A glutamate on a β-strand, approached by both CDR2 and CDR3 of a nanobody, marks the centre of this site on an SCP2 sterol-binding domain-containing protein from Sporolactobacillaceae. Every structure and effect described here is computed, and none rests on a binding measurement.

Target sequence: MLRERSEHFIDALSQKPSLTPLYKNRRFTVEIQDGYERVWIELADGKCRLLDTEPLEVDITVSGDAQMIETLMDGRERMLLMDEEGRLEVDGTLRNLLALESLFVLTGDEADSWHHRA

Starting nanobody: QVQLQESGGGLVQAGGSLRLSCAASGNISSFRHMGWYRQAPGKERELVASITRYGRTIYADSVKGRFTISRDNAKNTVYLQMNSLKPEDTAVYYCAATNIRFYGRGRYSPEFYTYWGQGTQVTVSS

Numbering runs sequentially along each chain, making that glutamate the target's Glu89. Substituted residues always belong to the nanobody, and their contact partners to the target. Each mutant is compared with the parent sequence, the best design so far.

The first mutant changes arginine 53 to leucine in CDR2, where the arginine only grazes Gly86. Predicted affinity is lower. No reliable pose emerges, and so faint a contact does not explain the loss.

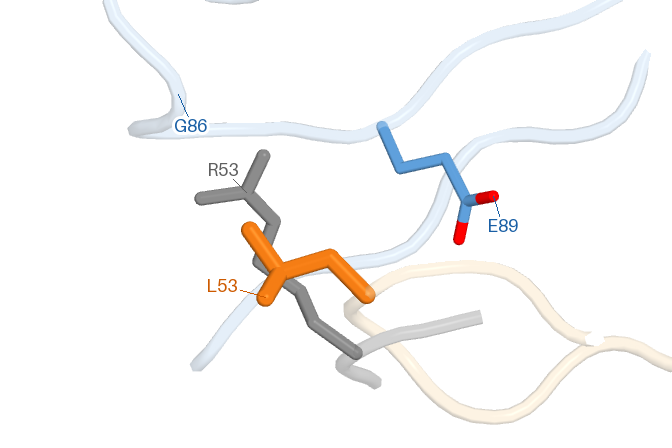
Arginine 53 to leucine near Gly86 and Glu89, with the old side chain gray, the new one orange and target residues blue. These views use one predicted model apiece and draw its polar contacts as dashes; the text follows the consensus of the predictions, so the two can differ.

In CDR3, tyrosine 103 to leucine comes with glycine 104 to arginine. Tyr103 lies against Leu80, Val90 and Leu97 and hydrogen-bonds to Asp83, while the Gly104 backbone bonds to Asp91 and Gly92. The pair has lower predicted affinity. Its placement is uncertain, and either substitution could be responsible.

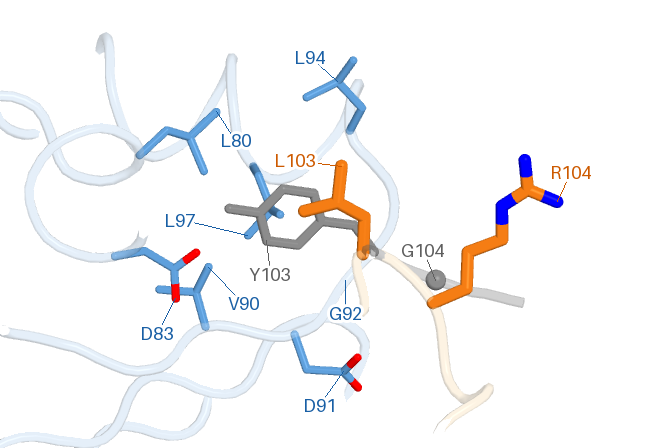
Tyrosine 103 to leucine and glycine 104 to arginine, with target Leu80, Asp83 and Asp91.

Next, arginine 32 to lysine in CDR1 accompanies arginine 53 to threonine. Arg32 holds Asp83 through a salt bridge and a hydrogen bond to its backbone; Arg53 brushes Gly86. Predicted affinity is far lower, with no dependable pose. Lysine keeps the charge, so arginine's geometry may matter, though position 53 could also contribute.

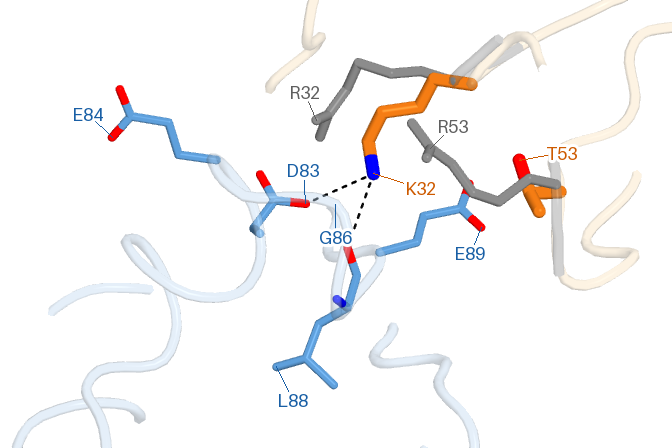
Arginine 32 to lysine and arginine 53 to threonine, with target Asp83 and Gly86.

Tyrosine 54 to serine is paired with glycine 104 to arginine. In CDR2, Tyr54 rests on Ser63, Gly64, Leu88 and Glu89 and hydrogen-bonds to the backbone of Gly86 and Arg87; Gly104 bonds to Asp91 and Gly92. This mutant comes out lower in predicted affinity. Its contacts are unresolved, but serine is probably too small to cover the ring's patch.

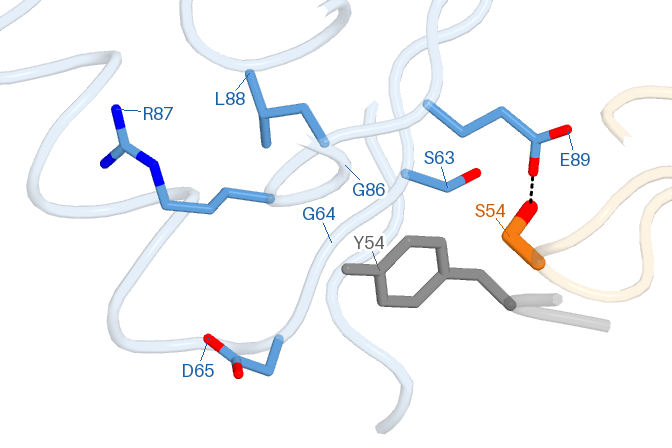
Tyrosine 54 to serine among target Ser63, Gly64 and Leu88.

Arginine 56 to leucine replaces a CDR2 residue that forms a salt bridge with Glu31 and leans on Thr61. The result is far lower predicted affinity and no trustworthy pose. A likely cause is that leucine offers the carboxylate neither charge nor hydrogen bonds.

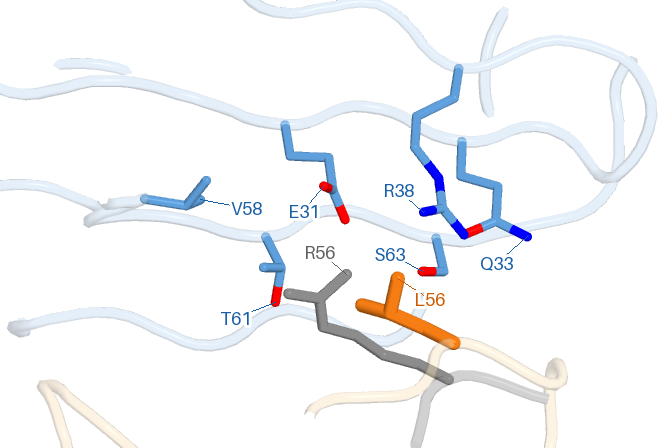
Arginine 56 to leucine beside target Glu31 and Thr61.

Glycine 104 to alanine adds a methyl group where the backbone meets Asp91 and Gly92. Predicted affinity is lower. The complex is not reliably modelled, but in the parent's pose this spot may need glycine's small size or backbone freedom.

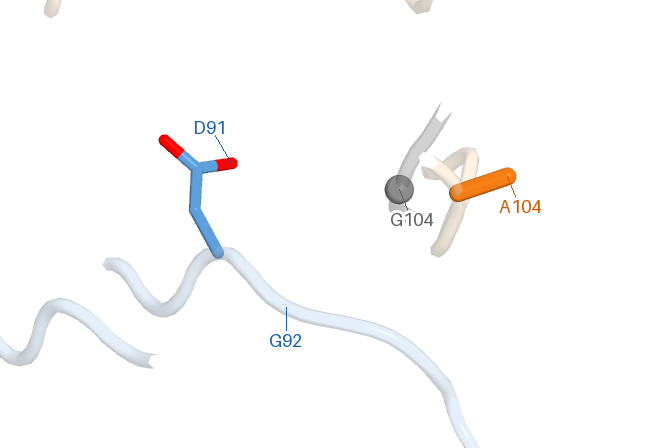
Glycine 104 to alanine beside target Asp91 and Gly92.

Another mutant combines arginine 32 to tyrosine with arginine 107 to leucine. Arg32 pairs with Asp83, while Arg107 in CDR3 bridges Glu89 and Asp91 and hydrogen-bonds to the Val90 backbone. Affinity is predicted to be far lower, and no clear pose forms. Removing positive charge from both loops plausibly leaves these acids poorly compensated.

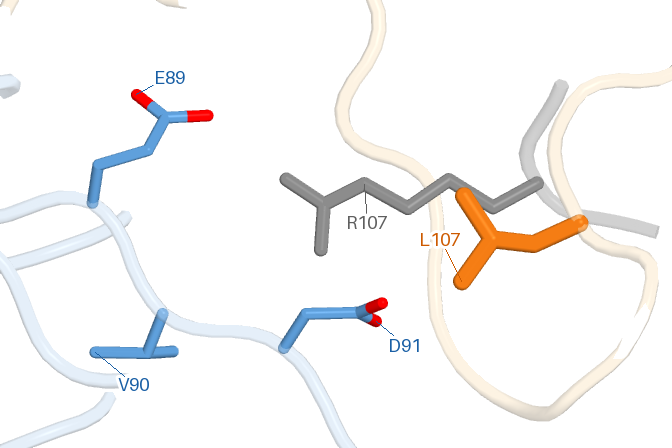
Arginine 107 to leucine, laid onto the parent's pose, with target Glu89, Val90 and Asp91.

Arginine 56 to lysine alters the side chain facing Glu31 and Thr61. Predicted affinity is lower, and the new contacts are uncertain. The loss is milder than with leucine, suggesting that charge helps and that arginine's reach or forked guanidinium group adds something more.

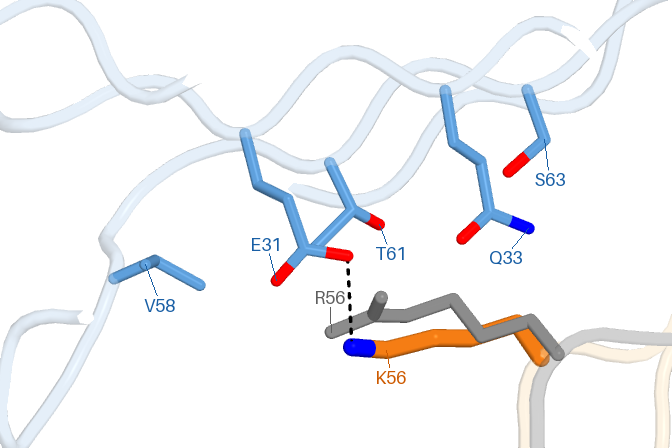
Arginine 56 to lysine near target Glu31, Gln33 and Thr61.

Tyrosine 54 to aspartate and glycine 104 to phenylalanine change the ring on Gly64 and Leu88 and the backbone link to Asp91 and Gly92. Together they give far lower predicted affinity, without a settled pose. Repulsion from Glu89 and crowding at position 104 are both plausible.

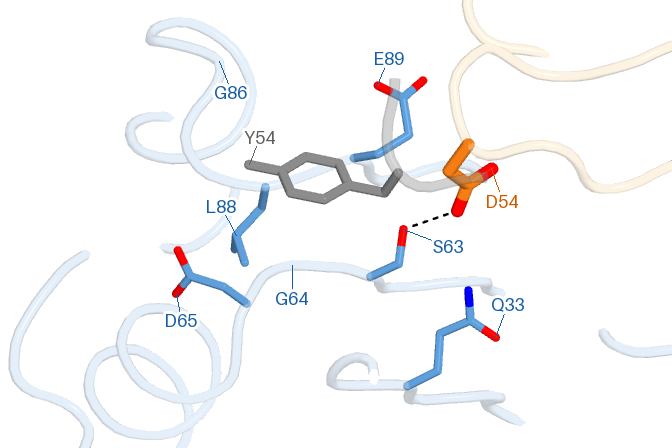
Tyrosine 54 to aspartate near target Asp65, Leu88 and Glu89.

At the same contacts, tyrosine 54 to glutamate now joins glycine 104 to aspartate. Again predicted affinity is far lower. The placement is unreliable, but both new carboxylates would face an acidic surface that probably repels them.

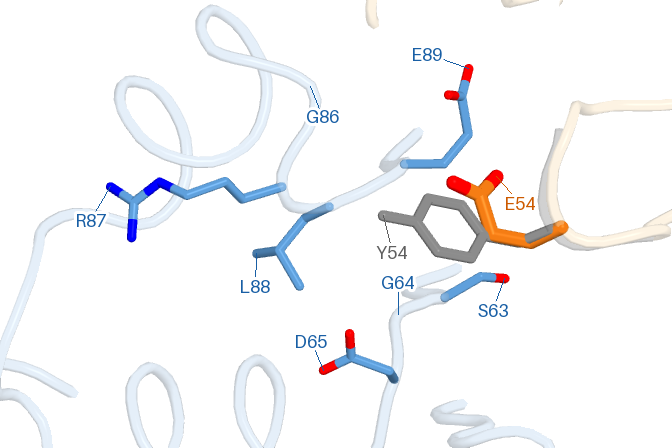
Tyrosine 54 to glutamate, laid onto the parent's pose, with target Asp65 and Glu89.

Arginine 32 to glycine removes the CDR1 side chain that pairs with Asp83. On its own, it leaves predicted affinity far lower. No convincing pose remains, which suggests that this salt bridge is an anchor, although glycine may also loosen the loop.

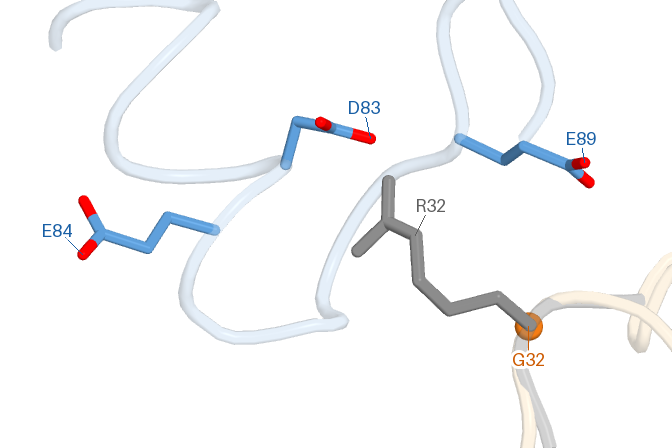
Arginine 32 to glycine near target Asp83 and Glu84.

Arginine 53 to tyrosine and tyrosine 54 to arginine swap neighbours, one skimming Gly86 and the other covering Gly64 and Leu88. The swap has lower predicted affinity and an undetermined pose. Composition is unchanged, so the placement of ring and charge appears to matter.

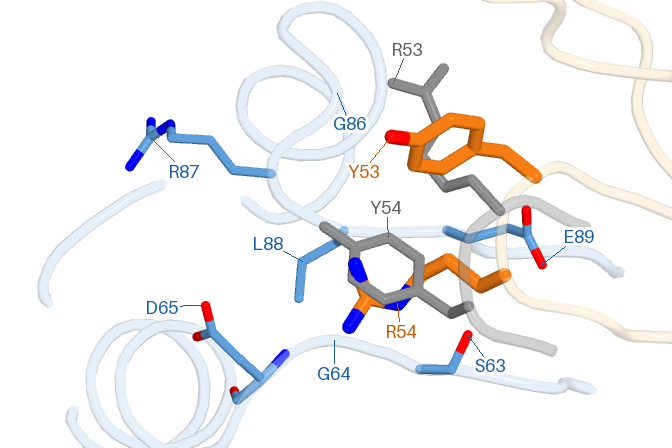
Arginine 53 to tyrosine and tyrosine 54 to arginine, with target Gly86, Leu88 and Glu89.

Tyrosine 54 to tryptophan, on the Gly64 and Leu88 patch, is combined with arginine 56 to lysine, opposite Glu31. Predicted affinity is lower, with no firm pose. The lysine alone already gives a loss, so tryptophan's effect is unclear.

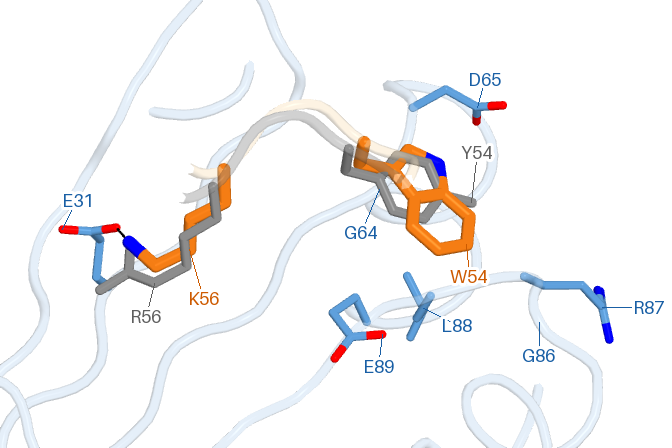
Tyrosine 54 to tryptophan and arginine 56 to lysine, with target Glu31, Gly64 and Leu88.

Arginine 56 to phenylalanine and tyrosine 103 to leucine replace the partner of Glu31 and the ring against Leu80, Val90 and Leu97. Here too predicted affinity is lower. Contacts cannot be assigned, but the missing salt bridge is a reasonable suspect.

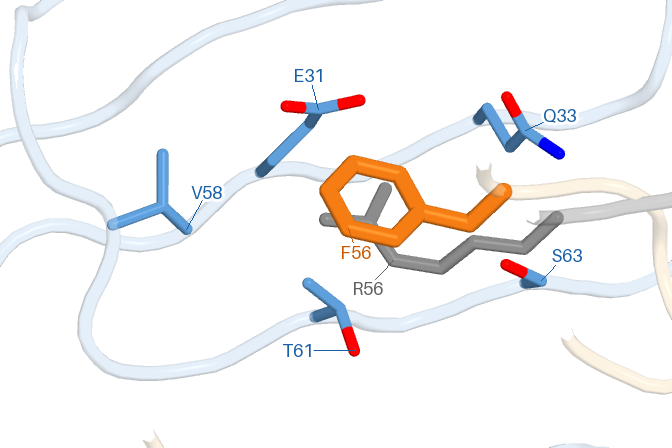
Arginine 56 to phenylalanine near target Glu31 and Thr61.

Arginine 32 to lysine returns alongside arginine 101 to tyrosine. Both arginines pair with Asp83, and Arg101 in CDR3 also engages Glu84 and the Leu80 backbone. The mutant's predicted affinity is lower and its pose doubtful. Weaker pairing around Asp83 could come from either substitution.

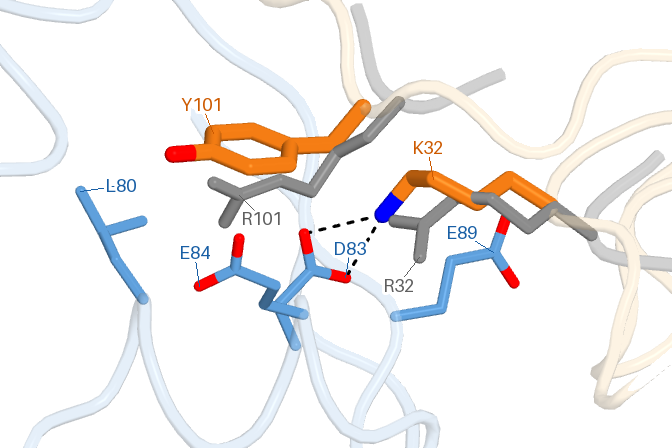
Arginine 32 to lysine and arginine 101 to tyrosine, with target Leu80, Asp83 and Glu84.

Tyrosine 54 to phenylalanine removes the hydroxyl that bonds to the backbone of Gly86 and Arg87. Predicted affinity is higher, and this mutant becomes the parent sequence. Phe54 still covers Ser63, Gly64, Leu88 and Glu89 and also lies against Arg87. The ring seems to be what counts; the hydroxyl's bonds may not have repaid the cost of taking it out of water.

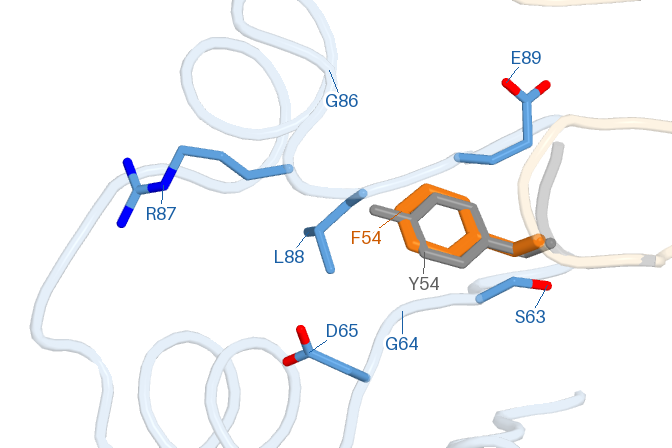
Tyrosine 54 to phenylalanine among target Ser63, Gly64, Arg87 and Leu88.

With Phe54 in place, threonine 52 to asparagine in CDR2 is joined by tyrosine 103 to glutamate. Thr52 touches Glu89, and Tyr103 sits among Leu80, Asp83, Val90 and Leu97. Predicted affinity is far higher, and both substitutions enter the parent sequence. The pose shifts: Asn52 keeps the Glu89 contact and hydrogen-bonds to Ser63, while Glu103 lies against Gly92 and Thr93.

Elsewhere on the nanobody, Arg53 gains a salt bridge with Glu89, His33 hydrogen-bonds to Asp91, and Arg32 touches Glu89 while giving up its bond to the Asp83 backbone. Arg101 loses its Leu80 bond and its packing against Glu84. The gain may come from this broader rearrangement, and neither substitution can be credited alone.

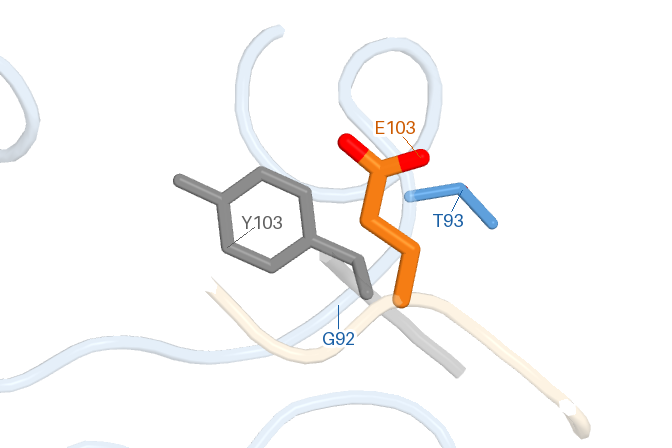
Tyrosine 103 to glutamate, with the old binder laid onto the new pose, beside target Gly92 and Thr93.

Arginine 56 to glutamate is then combined with glycine 104 to proline. In this parent, Arg56 pairs with Glu31 and rests on Gln33 and Thr61, while Gly104 only skims Gly92 and Thr93. Predicted affinity is lower, so neither is kept. Glu56 finds a salt bridge with the target's Arg38 but sits close to the like charge of Glu31. Pro104 contacts Val58, Asp59 and Gly92, and the nanobody's Glu103 loses touch with Gly92. Repulsion would fit the other results at position 56, though proline may contribute.

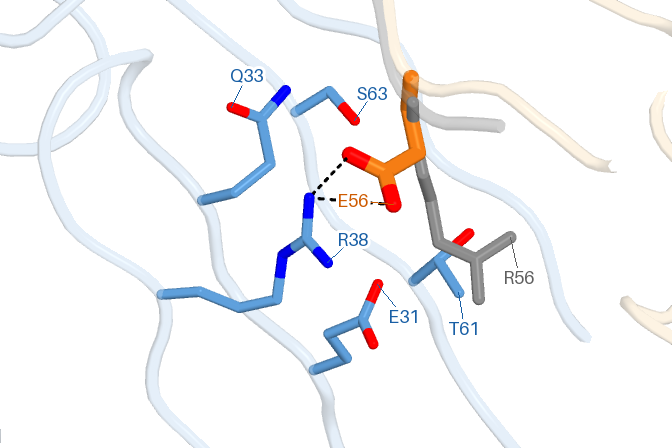
Arginine 56 to glutamate near target Glu31 and Arg38.

The best design overall carries threonine 52 to asparagine, tyrosine 54 to phenylalanine and tyrosine 103 to glutamate. Its predicted affinity is far higher than the starting nanobody's, and its interface is modelled with confidence.

Final sequence: QVQLQESGGGLVQAGGSLRLSCAASGNISSFRHMGWYRQAPGKERELVASINRFGRTIYADSVKGRFTISRDNAKNTVYLQMNSLKPEDTAVYYCAATNIRFEGRGRYSPEFYTYWGQGTQVTVSS

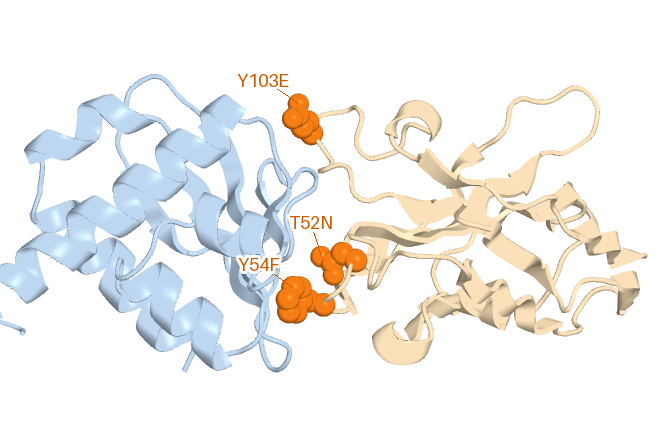
The final complex, with the target pale blue, the binder pale orange and the side chains that differ from the start as orange spheres.

For this target, the predictions favor a binder that meets the acidic surface with well-placed arginines: Arg32 and Arg101 at the target's Asp83, Arg53 at Glu89, and Arg56 at Glu31. They also favor a plain phenyl ring at position 54, over the target's Gly64 and Leu88. Asn52 and Glu103 are favored as a pair, in a pose where the nanobody's His33 hydrogen-bonds to Glu89 and Asp91, its Arg101 covers Val90 and Leu97, and its Phe102 backbone takes over the bonds to Asp91 and Gly92.

The predictions argue against removing the arginines at 32, 53 and 56, and even lysine falls short at 56. Small or charged residues at 54 look unfavorable, although they appear only in double mutants. Glycine remains the best-supported choice at 104, most clearly in the starting pose.